Interviewer: The binder covers a surface of loops, strands and a few helical residues on peptide deformylase from Chloroflexota.

The target sequence is: MAIREIIQPDNPILRQKARRVGNFGKALQELIDDMIETMRAAPGVGLAAPQVAVPQRVIIAEPPEDDEDPLSGKLYILVNPEIVRASKEMEEGVEGCLSIPGWAGLVERHISVTVKGQDRYGKPLRLKAQGYLARILQHEIDHLDGILFIDRITDPEKLWRVPPPGEEGAEVPEQAERVEEARY

The starting 70-residue minibinder is: MNKEEVIEQMKKRLREQGLDEAEEERAVEILERWLERFKGALDERNFYYMANYLYSQVIEYILEERRRRQ

Backbone model:
């Protein structure tokens, strides 16, 4: 079990369509364990295998505990995930990506989705998700198709920088204020 | 969860992260400053999403500082 490097968009693996998983043996289990450790150490709320330079259709999601969200506080592991139903209703929400540090933006996602796939041992699973979990799953499944959250943002006012404090010292990110205006 | 509760929840998570005392104090200060700046601008749901992203960013920053000191 090891922390793996999270790659950035200069690595072409992030732009590839990931391959289906057919072997649910030791190598897959080690990949999943490494992904979990890597995500939690970042920390993040989700991770896709391409982000650790493995072009396979494996994602994990772990929405933080929230008493108002019964889907929160649980680790979800999906192999070969596929969205088979999506709500008509969409909702704009803030996203960031471990592979694109220092950037956040407003992305429209379906409020709810149904995802089919397999668990880590290859057993079929079906997951109905809404709210934050639905958002995380759509973000991570996009990674499997080489799609980054920034690809879904066409309005430049809806994408902004959050520079590290060390680079800016005490300065406040101005871009967050501009996005706030665009929200209304 | 209202925004004040989100801020306190994130600070509690950060104090449980296992950073040393000086790192923790600095991380809490940075995170709180960032969260206060976004508080007036985002609705409660998006404030929560932003807070989760900022949490990962402050941890990354502190760990990078640690590496530079070693």
């Amino acid at each position: 079990m090891a922390i793996r490097e999270i790659i950035q968009p200069d690595n072409p693996i992030l732009r590839q369509k990931a391959r289906r998983v057919g072997n649910f043996g030791k190598a897959l289990q080690e990949l999943i364990d490494d992904m979990i450790e890597t995500m939690r150490a970042a920390p993040g709320v989700g991770l896709a295998a391409p982000q650790v330079a493995v072009p396979q259709r494996v994602i994990i999601a772990e929405p933080p505990e929230d008493d108002e969200d019964p889907l929160s506080g649980k680790l979800y592991i999906l192999v070969n995930p596929e969205i088979v139903r999506a709500s008509k209703e969409m909702e704009e929400g803030v996203e960031g990506c471990l592979s694109i540090p220092g950037w956040a933006g407003l992305v429209e996602r379906h409020i709810s989705v149904t995802v089919k796939g397999q668990d880590r041992y290859g057993k079929p699973l079906r997951l109905k998700a809404q709210g934050y979990l639905a958002r995380i799953l759509q973000h991570e499944i996009d990674h499997l198709d080489g799609i980054l959250f920034i690809d879904r943002i066409t309005d430049p006012e809806k994408l902004w920088r959050v520079p590290p404090p060390g680079e800016e010292g005490a300065e406040v990110p101005e871009q967050a204020e501009r996005v706030e205006e665009a929200r209304y | 969860m209202n925004k004040e509760e989100v801020i306190e929840q994130m600070k509690k998570r950060l104090r449980e992260q296992g950073l040393d005392e000086a790192e923790e104090e600095r991380a809490v200060e940075i995170l709180e400053r960032w969260l206060e700046r976004f508080k007036g601008a985002l609705d409660e749901r998006n404030f929560y999403y932003m807070a989760n992203y900022l949490y990962s960013q402050v941890i990354e920053y502190i760990l990078e500082e640690r590496r530079r000191r070693q």

How do they meet?

Designer: The binder's third helix lies across target P43, V94 and Y132. Its second helix meets the target loop around P165, and its N-terminal region reaches target E65 and E68. All structures and effects here are computed, and none is confirmed by experiment.

Interviewer: Is complex formation predicted to be favoured or disfavoured by the binder mutations W34L/L42I?

Designer: Disfavoured. Binder W34, in helix 2, rests against target P165, while binder loop residue L42 has no stable contact. Leucine may cover proline less well than a broad aromatic ring does, but the variant cannot be placed reliably, so that is an inference. The starting design remains the parent, the best so far and the base for further mutations.

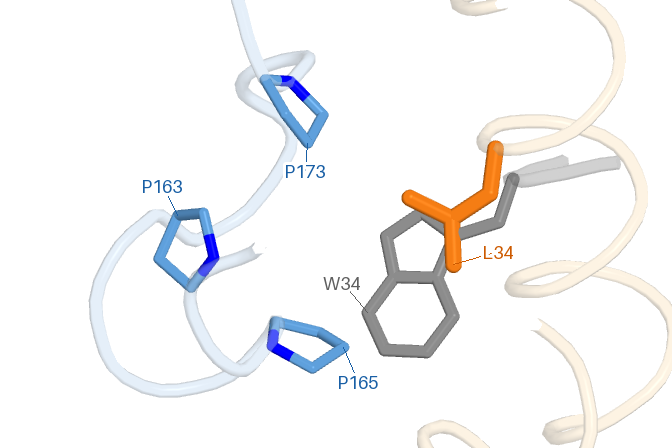
W34L is overlaid on the parent's pose near target P163, P165 and P173, with the old side chain gray, the new one orange and target residues blue. Throughout, dashed lines are the polar contacts of just the one model drawn; a bond that most other predictions lack is treated as absent in the text.

Interviewer: Would D43Q/R45M bind any differently from the parent?

Designer: Yes, more weakly in the prediction. Binder loop residue D43 has no lasting contact, but R45, in helix 3, forms a salt bridge with target E91 and a hydrogen bond to the target's E92 backbone. Methionine cannot reproduce these, which may outweigh removing a positive charge near target R135. The variant's position is uncertain.

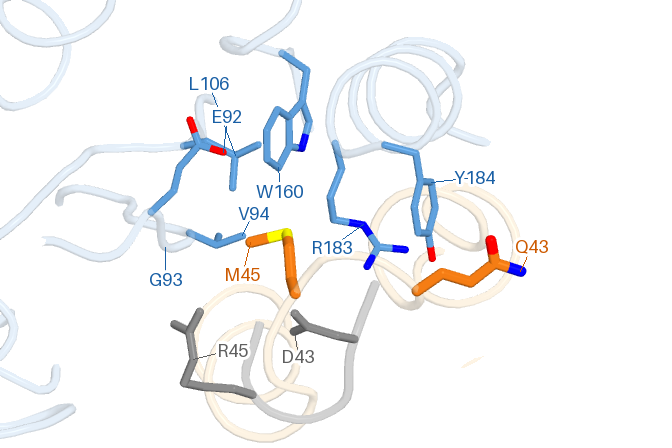
R45M and D43Q are overlaid on the parent's pose near target E92, V94 and W160.

Interviewer: Is binding diminished in the D43S/L54G design?

Designer: Yes, predicted binding is diminished. Binder L54, in helix 3, makes a hydrophobic contact with target V162. Glycine removes that side chain and tends to loosen helices. Either could matter, though no dependable complex emerges and D43S may contribute.

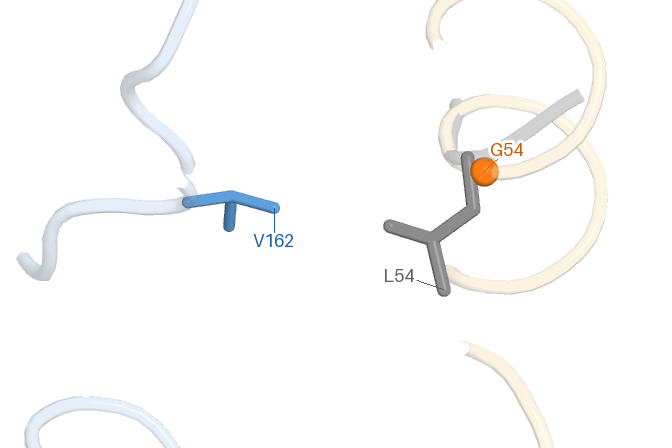
L54G is overlaid on the parent's pose beside target V162.

Interviewer: Is binding preserved, improved or reduced following N2T/R37A/A41K?

Designer: Greatly improved in the prediction, and this becomes the parent. In helix 2, binder R37 lies against target V172, whereas alanine only grazes target E171. Binder positions 2 and 41 have no stable contact before or after. Elsewhere, binder N52 gains a hydrogen bond to target Y132, and binder Y53 gains contact with target C97. Perhaps helix 3 settles better, but no single mutation can take the credit.

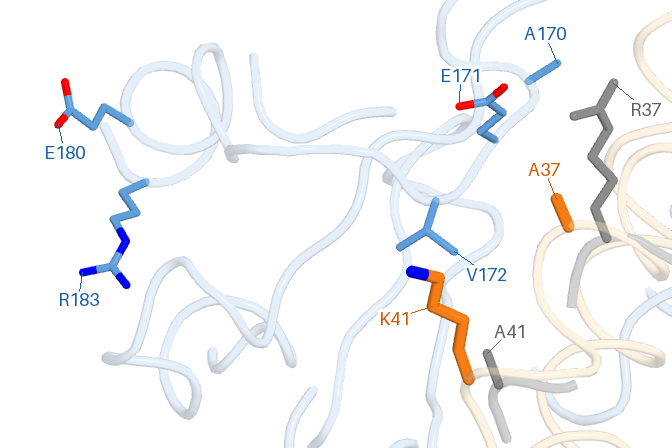
R37A and A41K are shown with target E171, V172 and E180.

Interviewer: Would you label K41G/Y49Q a gain, a loss or neutral for binding?

Designer: A large predicted loss. Binder Y49, in helix 3, nestles against target V94, Y132 and R135, and glutamine lacks its broad ring. Binder K41 has no lasting contact, but glycine could destabilise helix 2. With no trustworthy placement, both explanations are tentative.

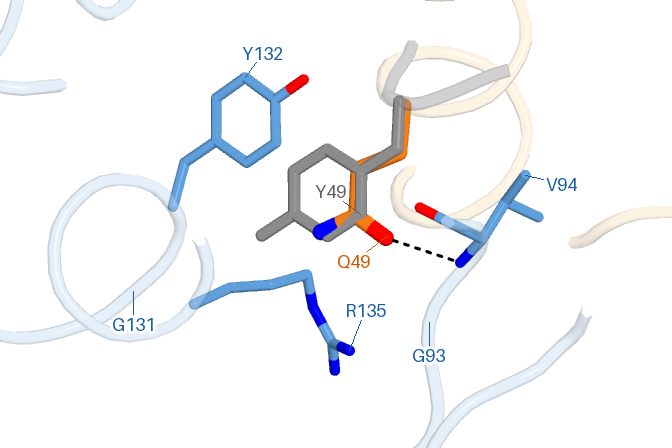
Y49Q is shown with target V94, Y132 and R135.

Interviewer: Does K41R/R45N favour or disfavour the complex?

Designer: It is predicted to disfavour it strongly. Binder position 41 still makes no stable contact. The short, neutral N45 only brushes target E91, losing the salt bridge and the bond to the target's E92 backbone. Binder N52 also loses its bond to target Y132, and binder Y53 its contacts with target C97 and I100, suggesting a disturbance along helix 3.

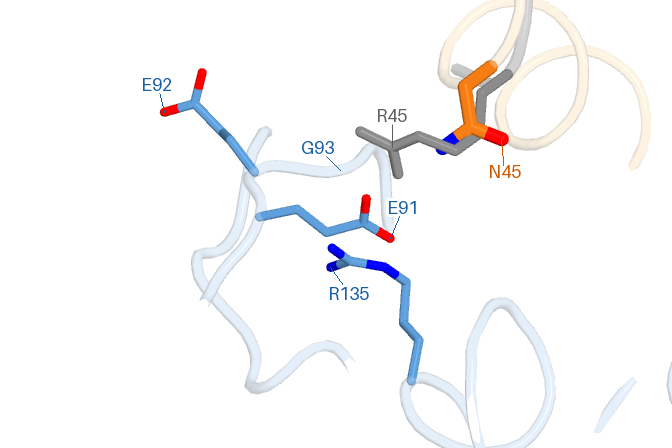
R45N is shown with target E91, E92 and R135.

Interviewer: Would I30L/R45F change how the binder holds the target?

Designer: Yes, it is expected to bind far more weakly. Binder F45 still touches target E91 but cannot make arginine's polar bonds, so bulk alone seems insufficient. In helix 2, L30 loses isoleucine's contact with target P165. The bond from binder N52 to target Y132 also goes, and new contacts, such as binder W34 with target P163, apparently do not compensate.

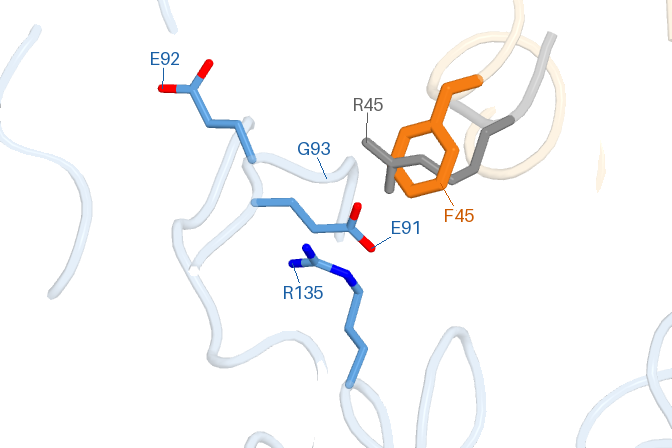
R45F is shown with target E91, E92 and R135.

Interviewer: Does R33I/Y48L diminish binding?

Designer: Yes, computed binding falls. Binder Y48, in helix 3, leans on target Y132, while leucine leaves that ring and only skims target D66. In helix 2, R33I removes a glancing contact with target P165 and G166. The lost aromatic pairing seems the likelier cause.

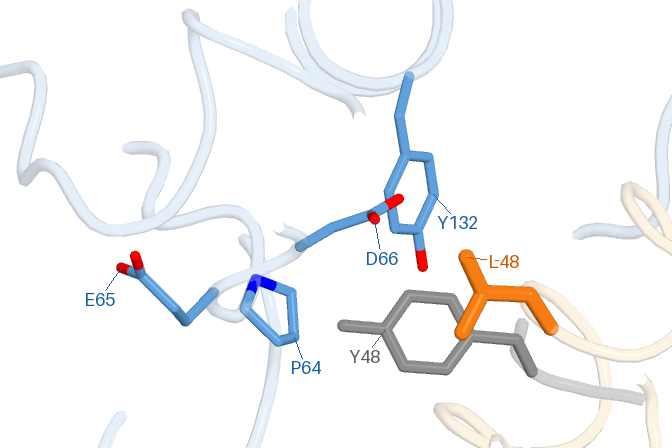
Y48L is shown with target P64, D66 and Y132.

Interviewer: After N52D/S56P/Y61L, is binding preserved, improved or reduced?

Designer: Sharply reduced, by prediction. In the parent's helix 3, N52 hydrogen-bonds to target Y132, S56 meets target P43, and Y61 meets target P165. Proline could kink the helix, aspartate brings charge into the interface, and leucine removes a ring. No reliable arrangement emerges to distinguish these possibilities.

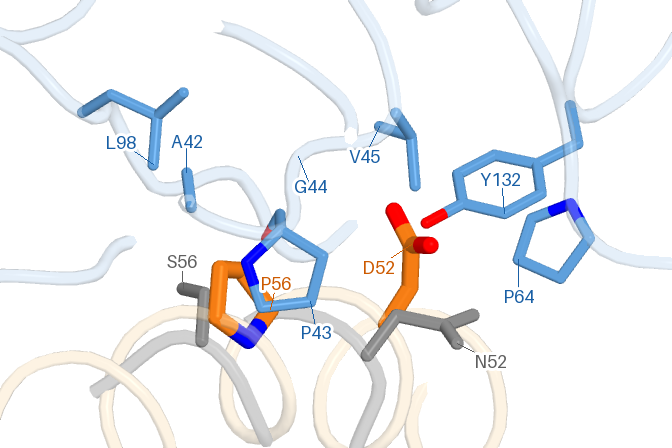
N52D and S56P are overlaid on the parent's pose near target P43, P64 and Y132.

Interviewer: Is F38Y/Y48F/Y49Q a gain, a loss or neutral?

Designer: A large loss in modelled binding. In helix 2, binder F38 touches target W160 and P173, and tyrosine instead hydrogen-bonds to that tryptophan. Binder F48 keeps contact with target Y132. Binder Q49 bonds to the target's V94 backbone but loses target R135. Both designs containing Y49Q fare badly, suggesting that a new hydrogen bond cannot replace the ring, although neither isolates it.

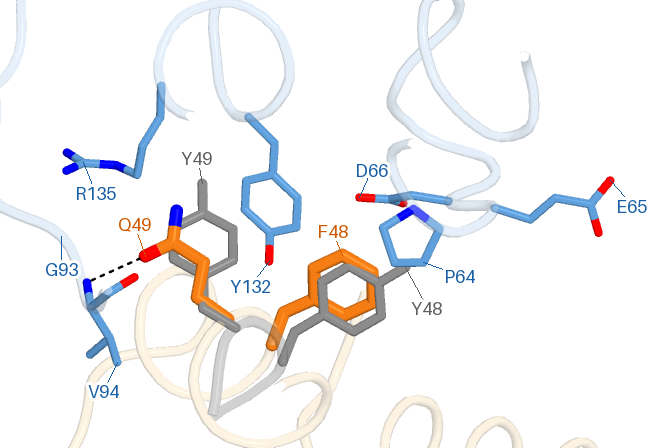
Y49Q and Y48F are shown with target D66, V94, Y132 and R135.

Interviewer: Is complex formation favoured or disfavoured by L42S/Y49R?

Designer: Heavily disfavoured in the prediction. In this parent, binder L42 and Y49 both cover target V94. Serine offers less hydrophobic surface, and arginine would put positive charge near target R135. These are inferences, since the variant's placement is unresolved.

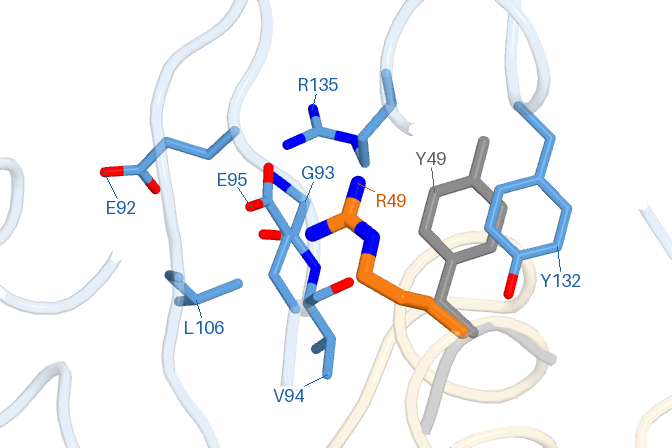
Y49R is overlaid on the parent's pose near target V94, Y132 and R135.

Interviewer: Would N46H/M50Y bind differently from the parent?

Designer: Yes, much more weakly, as modelled. In helix 3, binder N46 hydrogen-bonds to the target's V94 backbone, and binder M50 fits against target V94, A104 and W160. Bulky, rigid rings may crowd these strands, though there is no dependable structure to confirm it.

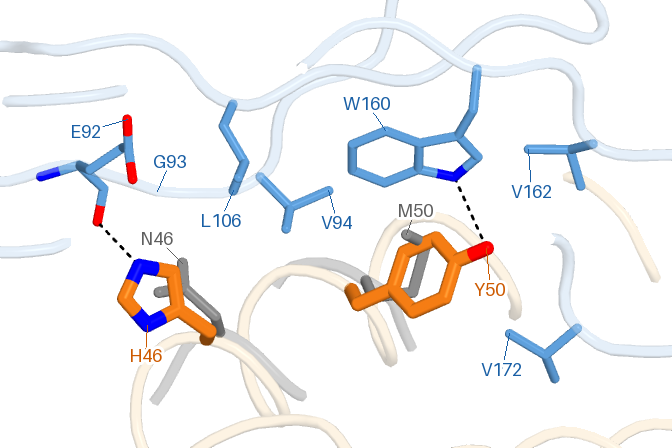
N46H and M50Y are shown with target G93, V94 and W160.

Interviewer: Is binding diminished with F38Y/Y55I?

Designer: No, predicted binding is enhanced, and this becomes the parent. Binder Y38 keeps the ring contact with target W160 and adds a hydrogen bond to it. In helix 3, I55 covers target P43 as tyrosine does. Binder M1, Q9 and R13 gain contacts along the target's P64 to D66 loop, while binder M50 loses target W160. F38Y also appears in a design that fares much worse, so the credit stays with the pair.

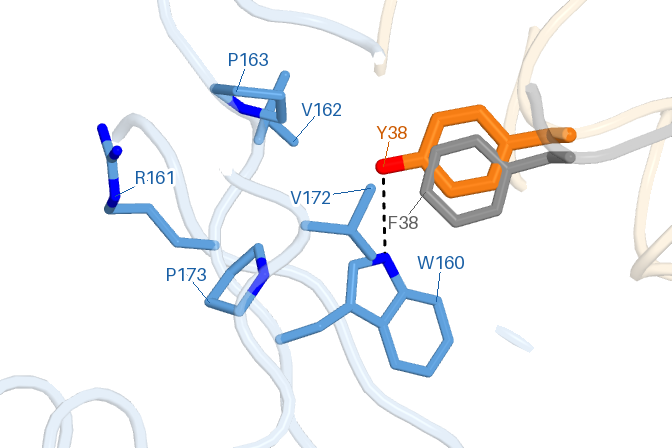
F38Y is shown with target W160, V162 and P173.

Interviewer: Does M1K/N52M preserve, improve or reduce binding?

Designer: It reduces predicted binding. Binder M52 still meets target P64 and Y132, but loses target V45 and the hydrogen bond to Y132, which suggests a small amide suits this spot. At the binder's N-terminus, K1 only skirts target E65 and D66, and the backbone bond to target E68 disappears. Either mutation could be responsible.

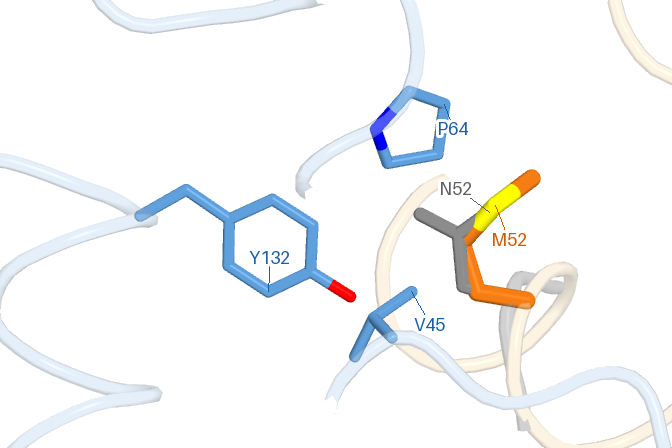
N52M is shown with target V45, P64 and Y132.

Interviewer: How would you label M1K/S56W: gain, loss or neutral?

Designer: A predicted loss. Here binder K1 forms a salt bridge with target D66 and keeps the backbone bond to target E68. Binder W56 retains serine's contacts with target A42 and P43, adding target C97, L98 and P101. The contacts look richer and do not explain the result.

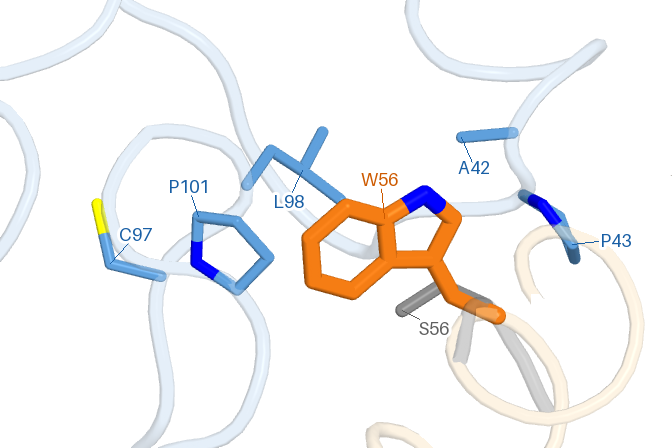
S56W is shown with target P43, C97, L98 and P101.

Interviewer: Is the complex favoured or disfavoured by Y38F/M50R/L54Y?

Designer: Strongly disfavoured, as computed. Y38F removes the hydroxyl that bonds to target W160, M50R brings charge to target V94 and A104, and L54Y puts a larger side chain beside target V162. Burying charge on a hydrophobic patch is a plausible cause, but the variant cannot be positioned with confidence.

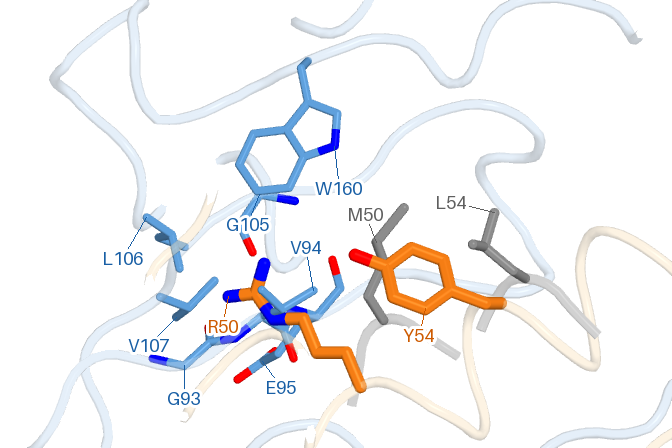
M50R and L54Y are overlaid on the parent's pose near target V94, L106 and W160.

Interviewer: Which design is best overall?

Designer: The one carrying N2T/R37A/F38Y/A41K/Y55I. It is predicted to bind far better than the start, with a confidently modelled interface.

Its sequence is: MTKEEVIEQMKKRLREQGLDEAEEERAVEILERWLEAYKGKLDERNFYYMANYLISQVIEYILEERRRRQ

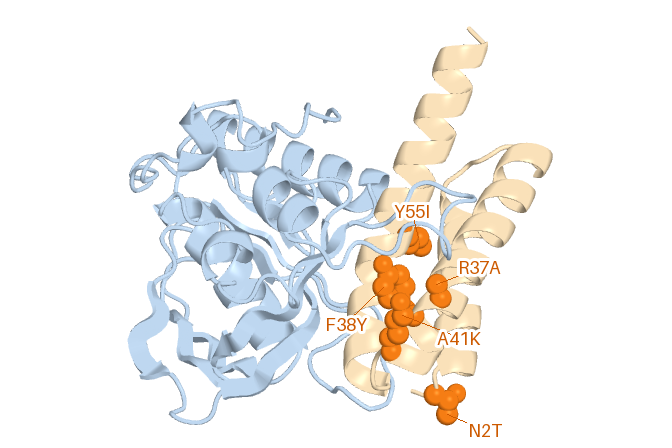
The final complex shows the target in pale blue and the binder in pale orange, with side chains that differ from the start as orange spheres.

Interviewer: What does this target want from a binder?

Designer: The predictions favour an intact third helix mixing polar anchors with hydrophobic cover, though mutations come in groups, so each preference is inferred. The anchors are binder R45, a long positive side chain for target E91, and binder N46 and N52, small amides for the target's V94 backbone and Y132. Binder Y53 and Q57 bond to the target backbone around G102, but are never varied.

For cover, they favour aromatic rings at binder 48 and 49 against target Y132, and nonpolar side chains at binder 42, 50 and 54 over target V94, A104 and V162. Binder I30 and W34 suit target P165, while binder Y38 and I55 together suit target W160 and P43. Alanine at binder 37 does well alongside T2 and K41.

The predictions discourage glycine or proline in the helices, new charge against hydrophobic patches, and trading polar anchors for bulk. They also favour keeping binder 56 small, even where a larger side chain touches more of the target.